Shaping a Minibinder for a CBM6 Domain-Containing Protein

The target is a Flavobacteriales protein containing a CBM6 domain, a type of carbohydrate-binding module.

Target sequence: MRKLIFGGIVALCGFVTSNAQCKTVSTVTENFDNWKDINKCWSIQKGEAMLYASENKIIFYSMTNPKENMYLVTPKIKAGNYTLSLDVTDNGGETTLEILSIQNASNPKTFATIAKPVKIGKDKKVFNISLKKDSHLGLKVMLNGVHQAVYLDNLSLKPRK

The starting binder has 75 residues, forming two helices joined by a loop: SMSPRERRRERLEEELEILEELLYITFYLIQQAGAVPDDAPGGAEAAALQQQLMKIATPLIEAIAEVMRQLKRLA

Predicted complex (target, then binder):
């Protein structure tokens, strides 16, 4: 069996961390129809996550290393209470989604779980979350096997009273 | 000769290898196209190519997943 070295996805992730001025927001509505918007103010931290604009979804996928930290990092969110919703689907296997707050994406010590890991399956997920400080959200996906994929779509973050 | 079950398993294993190679090449080309700066000569064309390659990657991922499910059923 011949396997080529898989080294390309990390470079795609690097292009989503643009130097555009990104304002702190209090709402997010992202259906991933335009990957250029993702390239400006979102980032992918570690792993092989890949934006897949042709089906208007974010794809988390690993060919060789399914257990590394793969997460999509939102723009900075103003402190407050929120309802976060998203469509999330896996292609089979035991995949999970965890929601983090992130003060500094370059410092893992600033990452904190704000919603415990849940199984992905074929579900719309809804989280009630609270941010005490202006923070990024981290959407952390854990794959538990090679060639597993998770697809994210229709992300909405709205203030909750 | 090999049993029908053994022949089917071998065909699936060969198909898996081909799909993995195609997906690796597809990801490599996505990386190369994405490395072209937007304002460089050919930047718009590289961005368009990257989007087309991304359209190919998902069917390959799903085809691999289906082959793996079929191999598991033969185990």
């Amino acid at each position: 069996m011949r396997k080529l070295i898989f080294g390309g996805i990390v470079a795609l992730c690097g292009f989503v961390t643009s130097n555009a001025q990104c304002k702190t927001v209090s709402t997010v509505t992202e259906n991933f129809d335009n990957w250029k918007d993702i390239n400006k103010c979102w980032s992918i931290q570690k792993g092989e996550a890949m934006l897949y604009a042709s089906e208007n979804k974010i794809i988390f996928y690993s060919m060789t290393n399914p257990k590394e930290n793969m997460y999509l990092v939102t723009p900075k969110i103003k402190a407050g209470n929120y309802t976060l919703s998203l469509d999330v689907t896996d292609n089979g296997g035991e995949t999970t989604l965890e929601i983090l707050s992130i003060q500094n994406a370059s410092n893992p010590k600033t990452f904190a779980t704000i919603a415990k890991p849940v199984k992905i399956g074929k579900d719309k997920k809804v989280f009630n979350i609270s941010l005490k400080k202006d923070s990024h959200l981290g959407l952390k996906v854990m794959l538990n096997g090679v060639h597993q994929a998770v697809y994210l779509d229709n992300l909405s973050l709205k203030p909750r009273k | 000769s090999m049993s029908p079950r053994e022949r089917r398993r071998e065909r699936l294993e060969e198909e898996l290898e081909i799909l993995e190679e195609l997906l690796y090449i597809t990801f490599y080309l996505i990386q190369q196209a994405g490395a072209v700066p937007d304002d460089a000569p050919g930047g718009a064309e590289a961005a368009a190519l990257q989007q087309q390659l991304m359209k190919i990657a998902t069917p390959l991922i799903e085809a691999i997943a289906e082959v793996m499910r079929q191999l598991k059923r033969l185990a």

The target's site centers on strands bearing Met50, Tyr52, Ile59, Tyr61, His147 and Tyr151, bordered by loop residues such as Met63 and by the N-terminal segment. All structures, and all verdicts on whether binding rises, falls or holds, come from computation rather than measurement.

Each trial is compared with the baseline, the best design so far. Substitutions are always in the binder, and the partners they contact belong to the target.

Is the interaction likely to be reinforced by Glu14→Asp/Leu23→Gln/Glu62→Asp?

Result: Yes, likely reinforced, and this becomes the baseline. On the first helix, Leu23 lay against Tyr61 and Met63; glutamine keeps the Met63 contact and adds a hydrogen bond to Tyr61. On the second, the shorter Asp62 still hydrogen-bonds to Tyr151 but no longer rests against it. Position 14 has no lasting partner. The pose also shifts, so credit cannot be assigned.

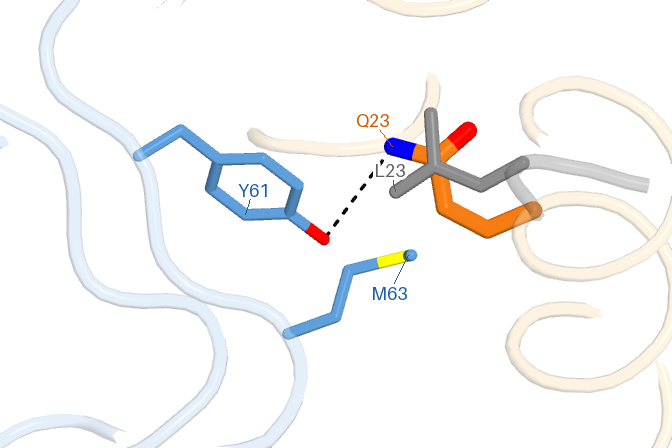
Leu23→Gln beside Tyr61 and Met63, with the old side chain gray, the new one orange and target residues blue. Each close-up shows one of several predicted models, with close polar atoms joined by dashes; the text follows the consensus of the predictions, so the two can differ.

Does Gln23→Ala/Met68→Thr compromise predicted binding?

Result: Yes, severely, and no reliable pose emerges. Alanine cannot make Gln23's hydrogen bond to Tyr61, and threonine lacks the reach of Met68, which met His147 from the second helix. Either truncation could be responsible.

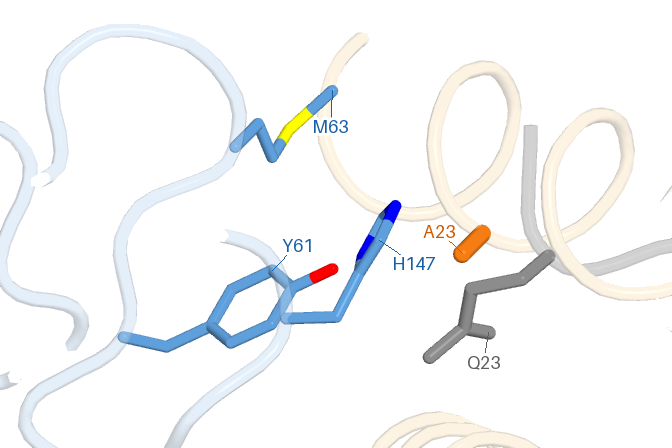
Gln23→Ala with target Tyr61, Met63 and His147.

Does Gln23→Trp/Gln51→Tyr weaken binding in the model?

Result: Yes, greatly, leaving the binder's placement uncertain. Tryptophan may be too bulky for the space by Tyr61 and Met63. Gln51, on the second helix, only grazed Trp35, but a tyrosine there could also interfere.

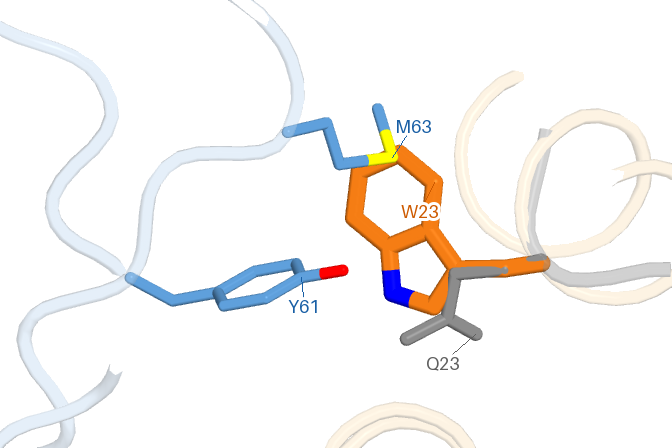
Gln23→Trp near target Tyr61 and Met63, with the variant laid onto the earlier pose.

Is the interaction likely to be reinforced by Val36→Tyr/Ile64→Glu?

Result: No, likely badly undermined, with no trustworthy pose. Val36, in the loop, had no regular partner, whereas Ile64 on the second helix lay against His147. Putting a charge into that nonpolar contact is the more plausible cause.

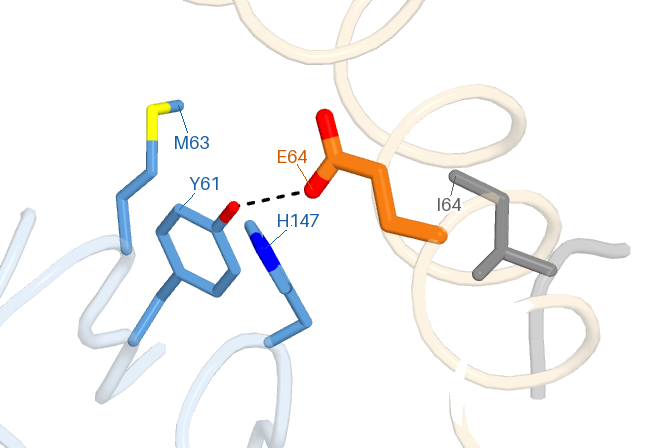
Ile64→Glu with target Tyr61, Met63 and His147.

Does Ile18→Thr/Gln31→Val compromise predicted binding?

Result: No, it is an improvement and becomes the baseline. Both sit on the first helix, where position 18 stays clear of the target. Gln31 only brushed Ile5 and Phe6, while valine settles against Leu12, a natural hydrophobic pairing. The binder's Thr58 also gains a hydrogen bond to Tyr52, and either new contact may help.

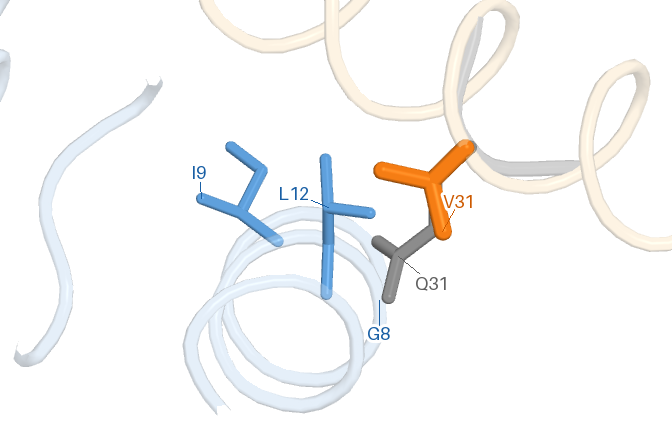
Gln31→Val near target Gly8, Ile9 and Leu12, with the old binder laid onto the new pose.

Does Glu21→Ile/Met54→Leu weaken binding in the model?

Result: Yes, it does. Isoleucine gives up the salt bridge from the first helix's Glu21 to Arg2. On the second helix, position 54 moves from Tyr52 to Ser54, and Thr58 loses its bond to Tyr52. A new contact between the binder's Lys55 and the target's Glu55 apparently fails to compensate.

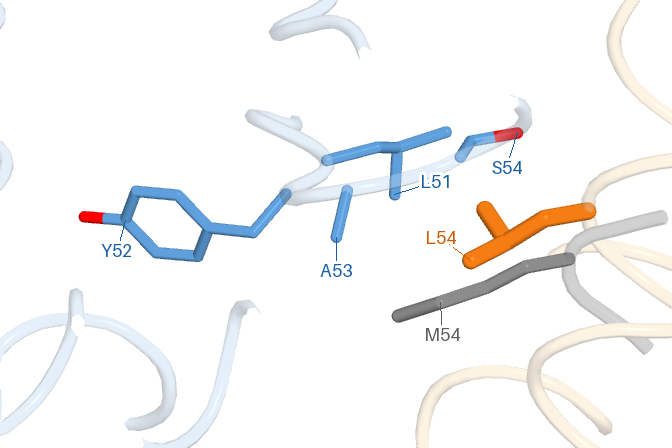
Met54→Leu with target Tyr52, Ala53 and Ser54.

Is the interaction likely to be reinforced by Gln23→Asn/Asp62→Glu?

Result: No, likely undermined. Gln23 rests against Tyr61 in this baseline, and asparagine hydrogen-bonds to it instead. Glu62 keeps the bond to Tyr151 and also leans on it. These reasonable-looking contacts do not explain the decline.

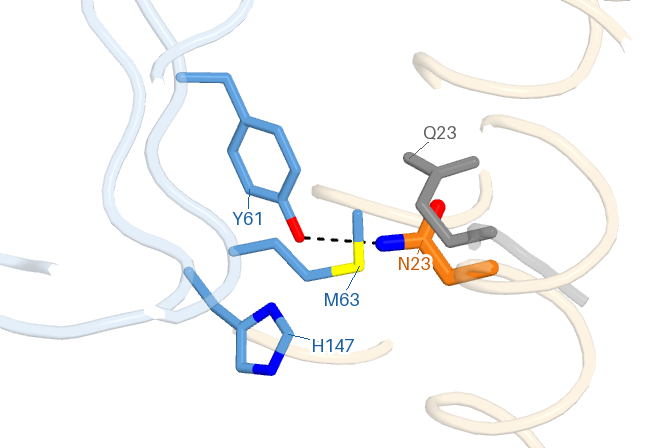
Gln23→Asn with target Tyr61, Met63 and His147.

Does Glu21→Lys/Phe27→Asp compromise predicted binding?

Result: Yes, heavily. Phe27, on the first helix, nestled among Met50, Tyr52, Tyr61 and Met63. Aspartate touches Met50 and hydrogen-bonds to Tyr52, but is probably a poor substitute for a ring among aromatic and sulfur-bearing neighbors. Lysine also forfeits the Arg2 salt bridge. The pose shifts, and the binder's Gln23 replaces Thr58 in bonding to Tyr52.

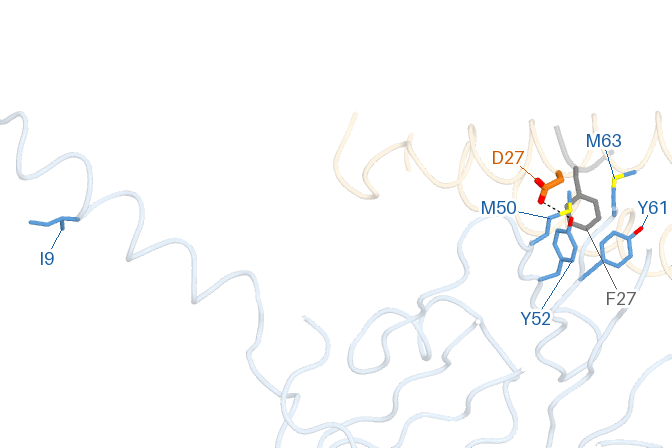
Phe27→Asp among target Met50, Tyr52, Tyr61 and Met63.

Does Ala57→Ile/Thr58→Ile/Asp62→Asn weaken binding in the model?

Result: Yes, sharply, and no dependable pose is found. All three lie on the second helix. Isoleucine adds bulk where Ala57 skimmed Tyr52. Thr58, which touched Ile59, loses the hydroxyl suited to bonding with Tyr52, and asparagine removes the charge facing Tyr151. Their effects cannot be separated.

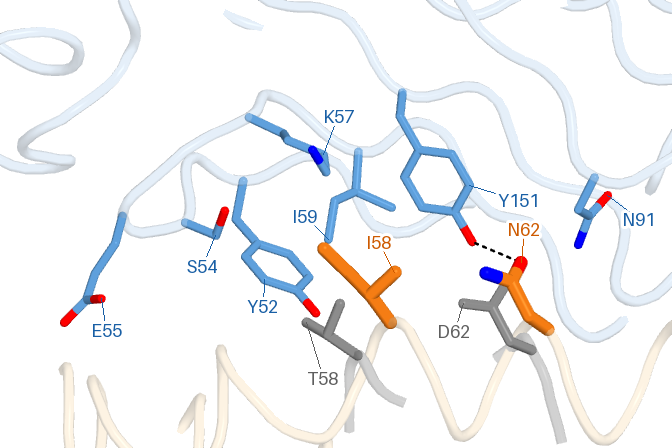
Thr58→Ile/Asp62→Asn near target Tyr52, Ile59 and Tyr151.

Is the interaction likely to be reinforced by Asp62→Leu/Met68→Ile?

Result: No, likely much undermined. Leucine cannot hydrogen-bond to Tyr151 and hardly reaches it, while Ile68 still meets His147. The binder's Thr58 leaves Tyr52 and Ile59 for Glu55. Losing the bonds to both tyrosines plausibly matters, though branching at 68 may contribute.

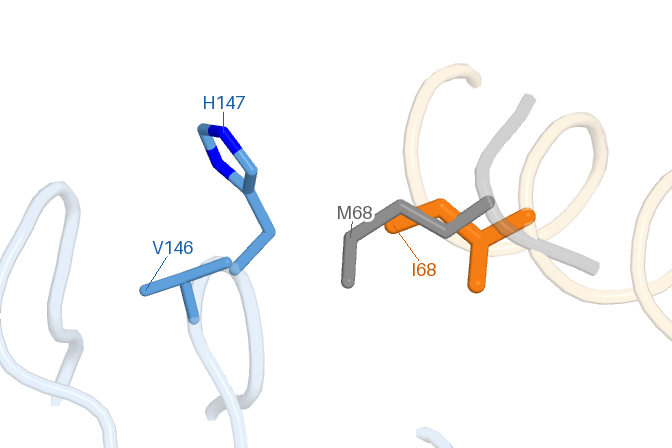
Met68→Ile beside target Val146 and His147.

Does Tyr24→Leu/Ile64→Asn compromise predicted binding?

Result: Yes, by a wide margin. On the first helix, leucine keeps Tyr24's contacts with Phe6 and Met63 but loses Thr64. Asn64 still touches His147, though with a smaller, polar side chain. Poorer nonpolar coverage may outweigh the binder's new contacts, Glu20 with Met63 and a backbone hydrogen bond between Met54 and the target's Ser54.

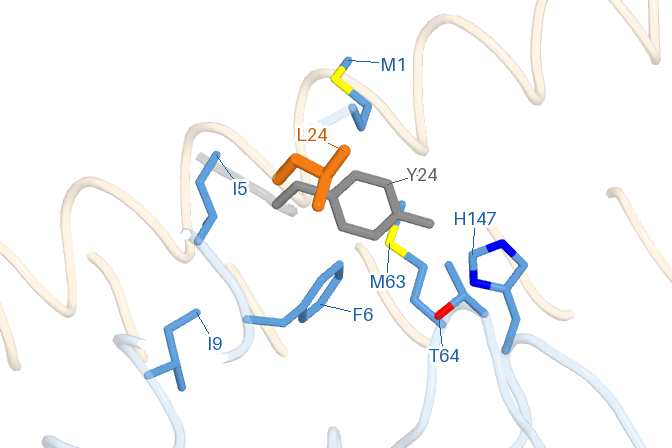
Tyr24→Leu near target Phe6, Met63 and Thr64.

Does Glu21→Ala/Asp38→Ser weaken binding in the model?

Result: Yes, it does. Alanine removes the salt bridge to Arg2, and serine ends the loop's faint contact with Lys36. Each takes an acid away from a basic partner, which suggests lost electrostatic attraction.

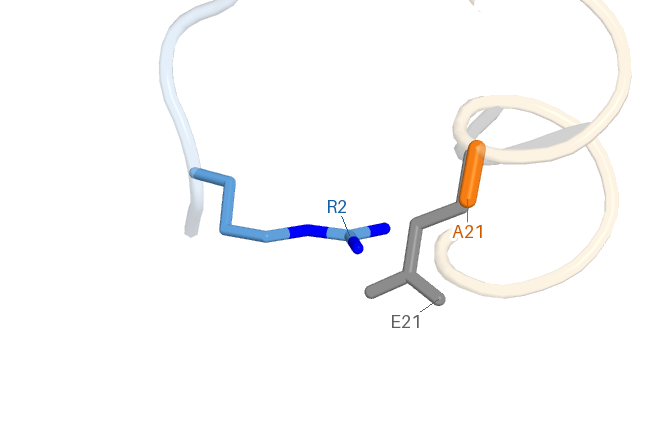
Glu21→Ala beside target Arg2.

Is the interaction likely to be reinforced by Ile30→Ala/Met54→Leu?

Result: Yes, likely reinforced, and both substitutions enter the baseline. Position 30, on the first helix, has no stable partner before or after. This time Leu54 stays against Tyr52, as methionine did, while Thr58 loses touch with Ile59. The contacts leave the gain unexplained, but leucine at 54 is evidently not always harmful.

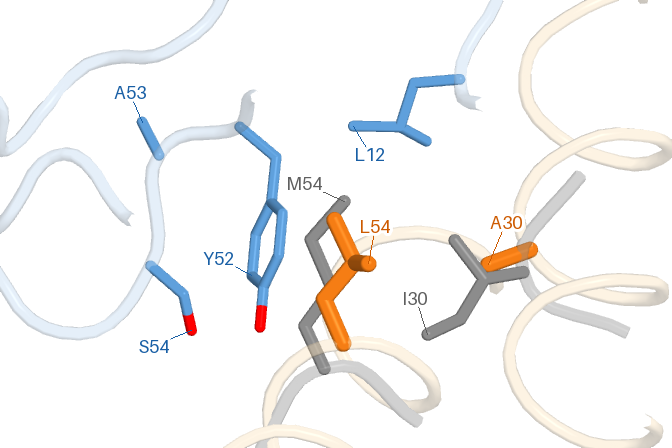
Ile30→Ala/Met54→Leu near target Leu12, Tyr52 and Ser54.

Does Glu21→Ile/Gln52→Glu compromise predicted binding?

Result: No, it roughly matches the baseline, which is retained. The pose shifts, and position 52 on the second helix remains without a partner. In this baseline Glu21 merely grazes Leu4 rather than pairing with Arg2, which may be why isoleucine, with no lasting contact, is now tolerated.

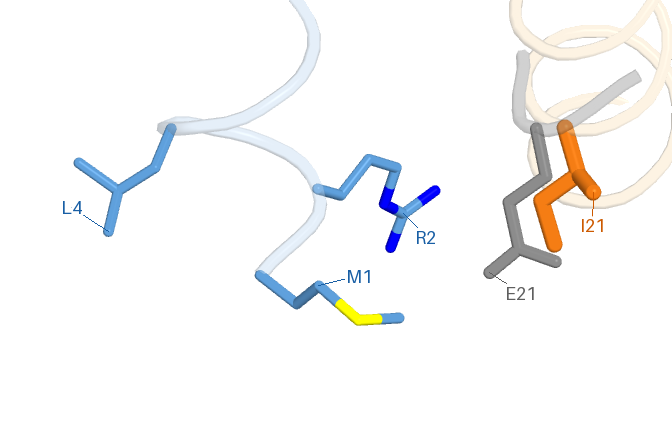
Glu21→Ile near target Met1, Arg2 and Leu4.

Does Glu21→Arg/Ile64→Gln weaken binding in the model?

Result: Yes, greatly. Arg21 finds no partner. Gln64 stays against His147 and hydrogen-bonds to it and Tyr61, yet the pose shifts and the binder's Phe27 loses Met63. Hydrogen bonds may not repay the loss of a hydrophobic side chain here, although arginine near the target's Arg2 could also hurt.

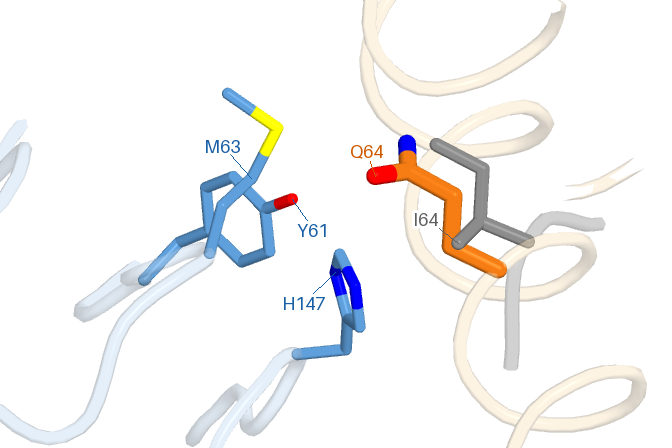
Ile64→Gln with target Tyr61, Met63 and His147.

Is the interaction likely to be reinforced by Glu17→Phe/Val31→Trp?

Result: No, likely left about as is, so the baseline stands. On the first helix, Phe17 gives up glutamate's slight contact with Met1 and Arg2, while Trp31 trades Leu12 for Met50 and Tyr52. The binder's Gln23, Asp38 and Asp62 gain contacts with Tyr61, Lys36 and Tyr151 respectively, without clear benefit.

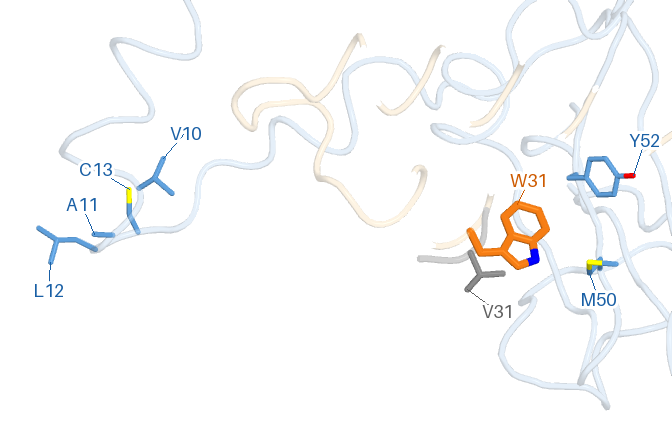
Val31→Trp near target Leu12, Met50 and Tyr52.

The best design overall carries Glu14→Asp/Ile18→Thr/Leu23→Gln/Ile30→Ala/Gln31→Val/Met54→Leu/Glu62→Asp. It is predicted to bind far better than the start, with a confidently modelled interface.

Final sequence: SMSPRERRRERLEDELETLEELQYITFYLAVQAGAVPDDAPGGAEAAALQQQLLKIATPLIDAIAEVMRQLKRLA

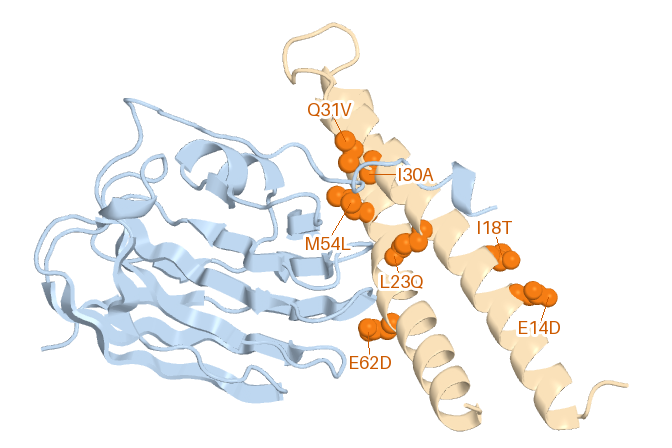
The final complex, with the target pale blue, the binder pale orange and side chains that differ from the start as orange spheres.

What does this target want from a binder? Since substitutions always came in groups, the preferences are inferences. The predictions favor a largely nonpolar center: aromatic Phe27 among the target's Met50, Tyr52, Tyr61 and Met63, Tyr24 against Met63 and Thr64, Leu54 against Tyr52, Ile61 against Tyr61, and Ile64 and Met68 against His147. Glutamine suits position 23, and position 31 accepts hydrophobic side chains as different as valine and tryptophan.

Around that center, the predictions favor polar partners: Thr58 for the target's Tyr52 and Asp62 for Tyr151. The final model also joins the binder's Glu20 to His147, Arg69 to the Asn91 backbone and Asp38 to Lys36, though positions 20, 61 and 69 were never varied. An acid at 21 appears useful when it reaches Arg2.

The predictions argue against polar or charged residues at 27 and 64, tiny or bulky ones at 23, shorter branched ones at 68, and nonpolar ones at 58 and 62. Extra hydrogen bonds alone do not ensure better predicted binding.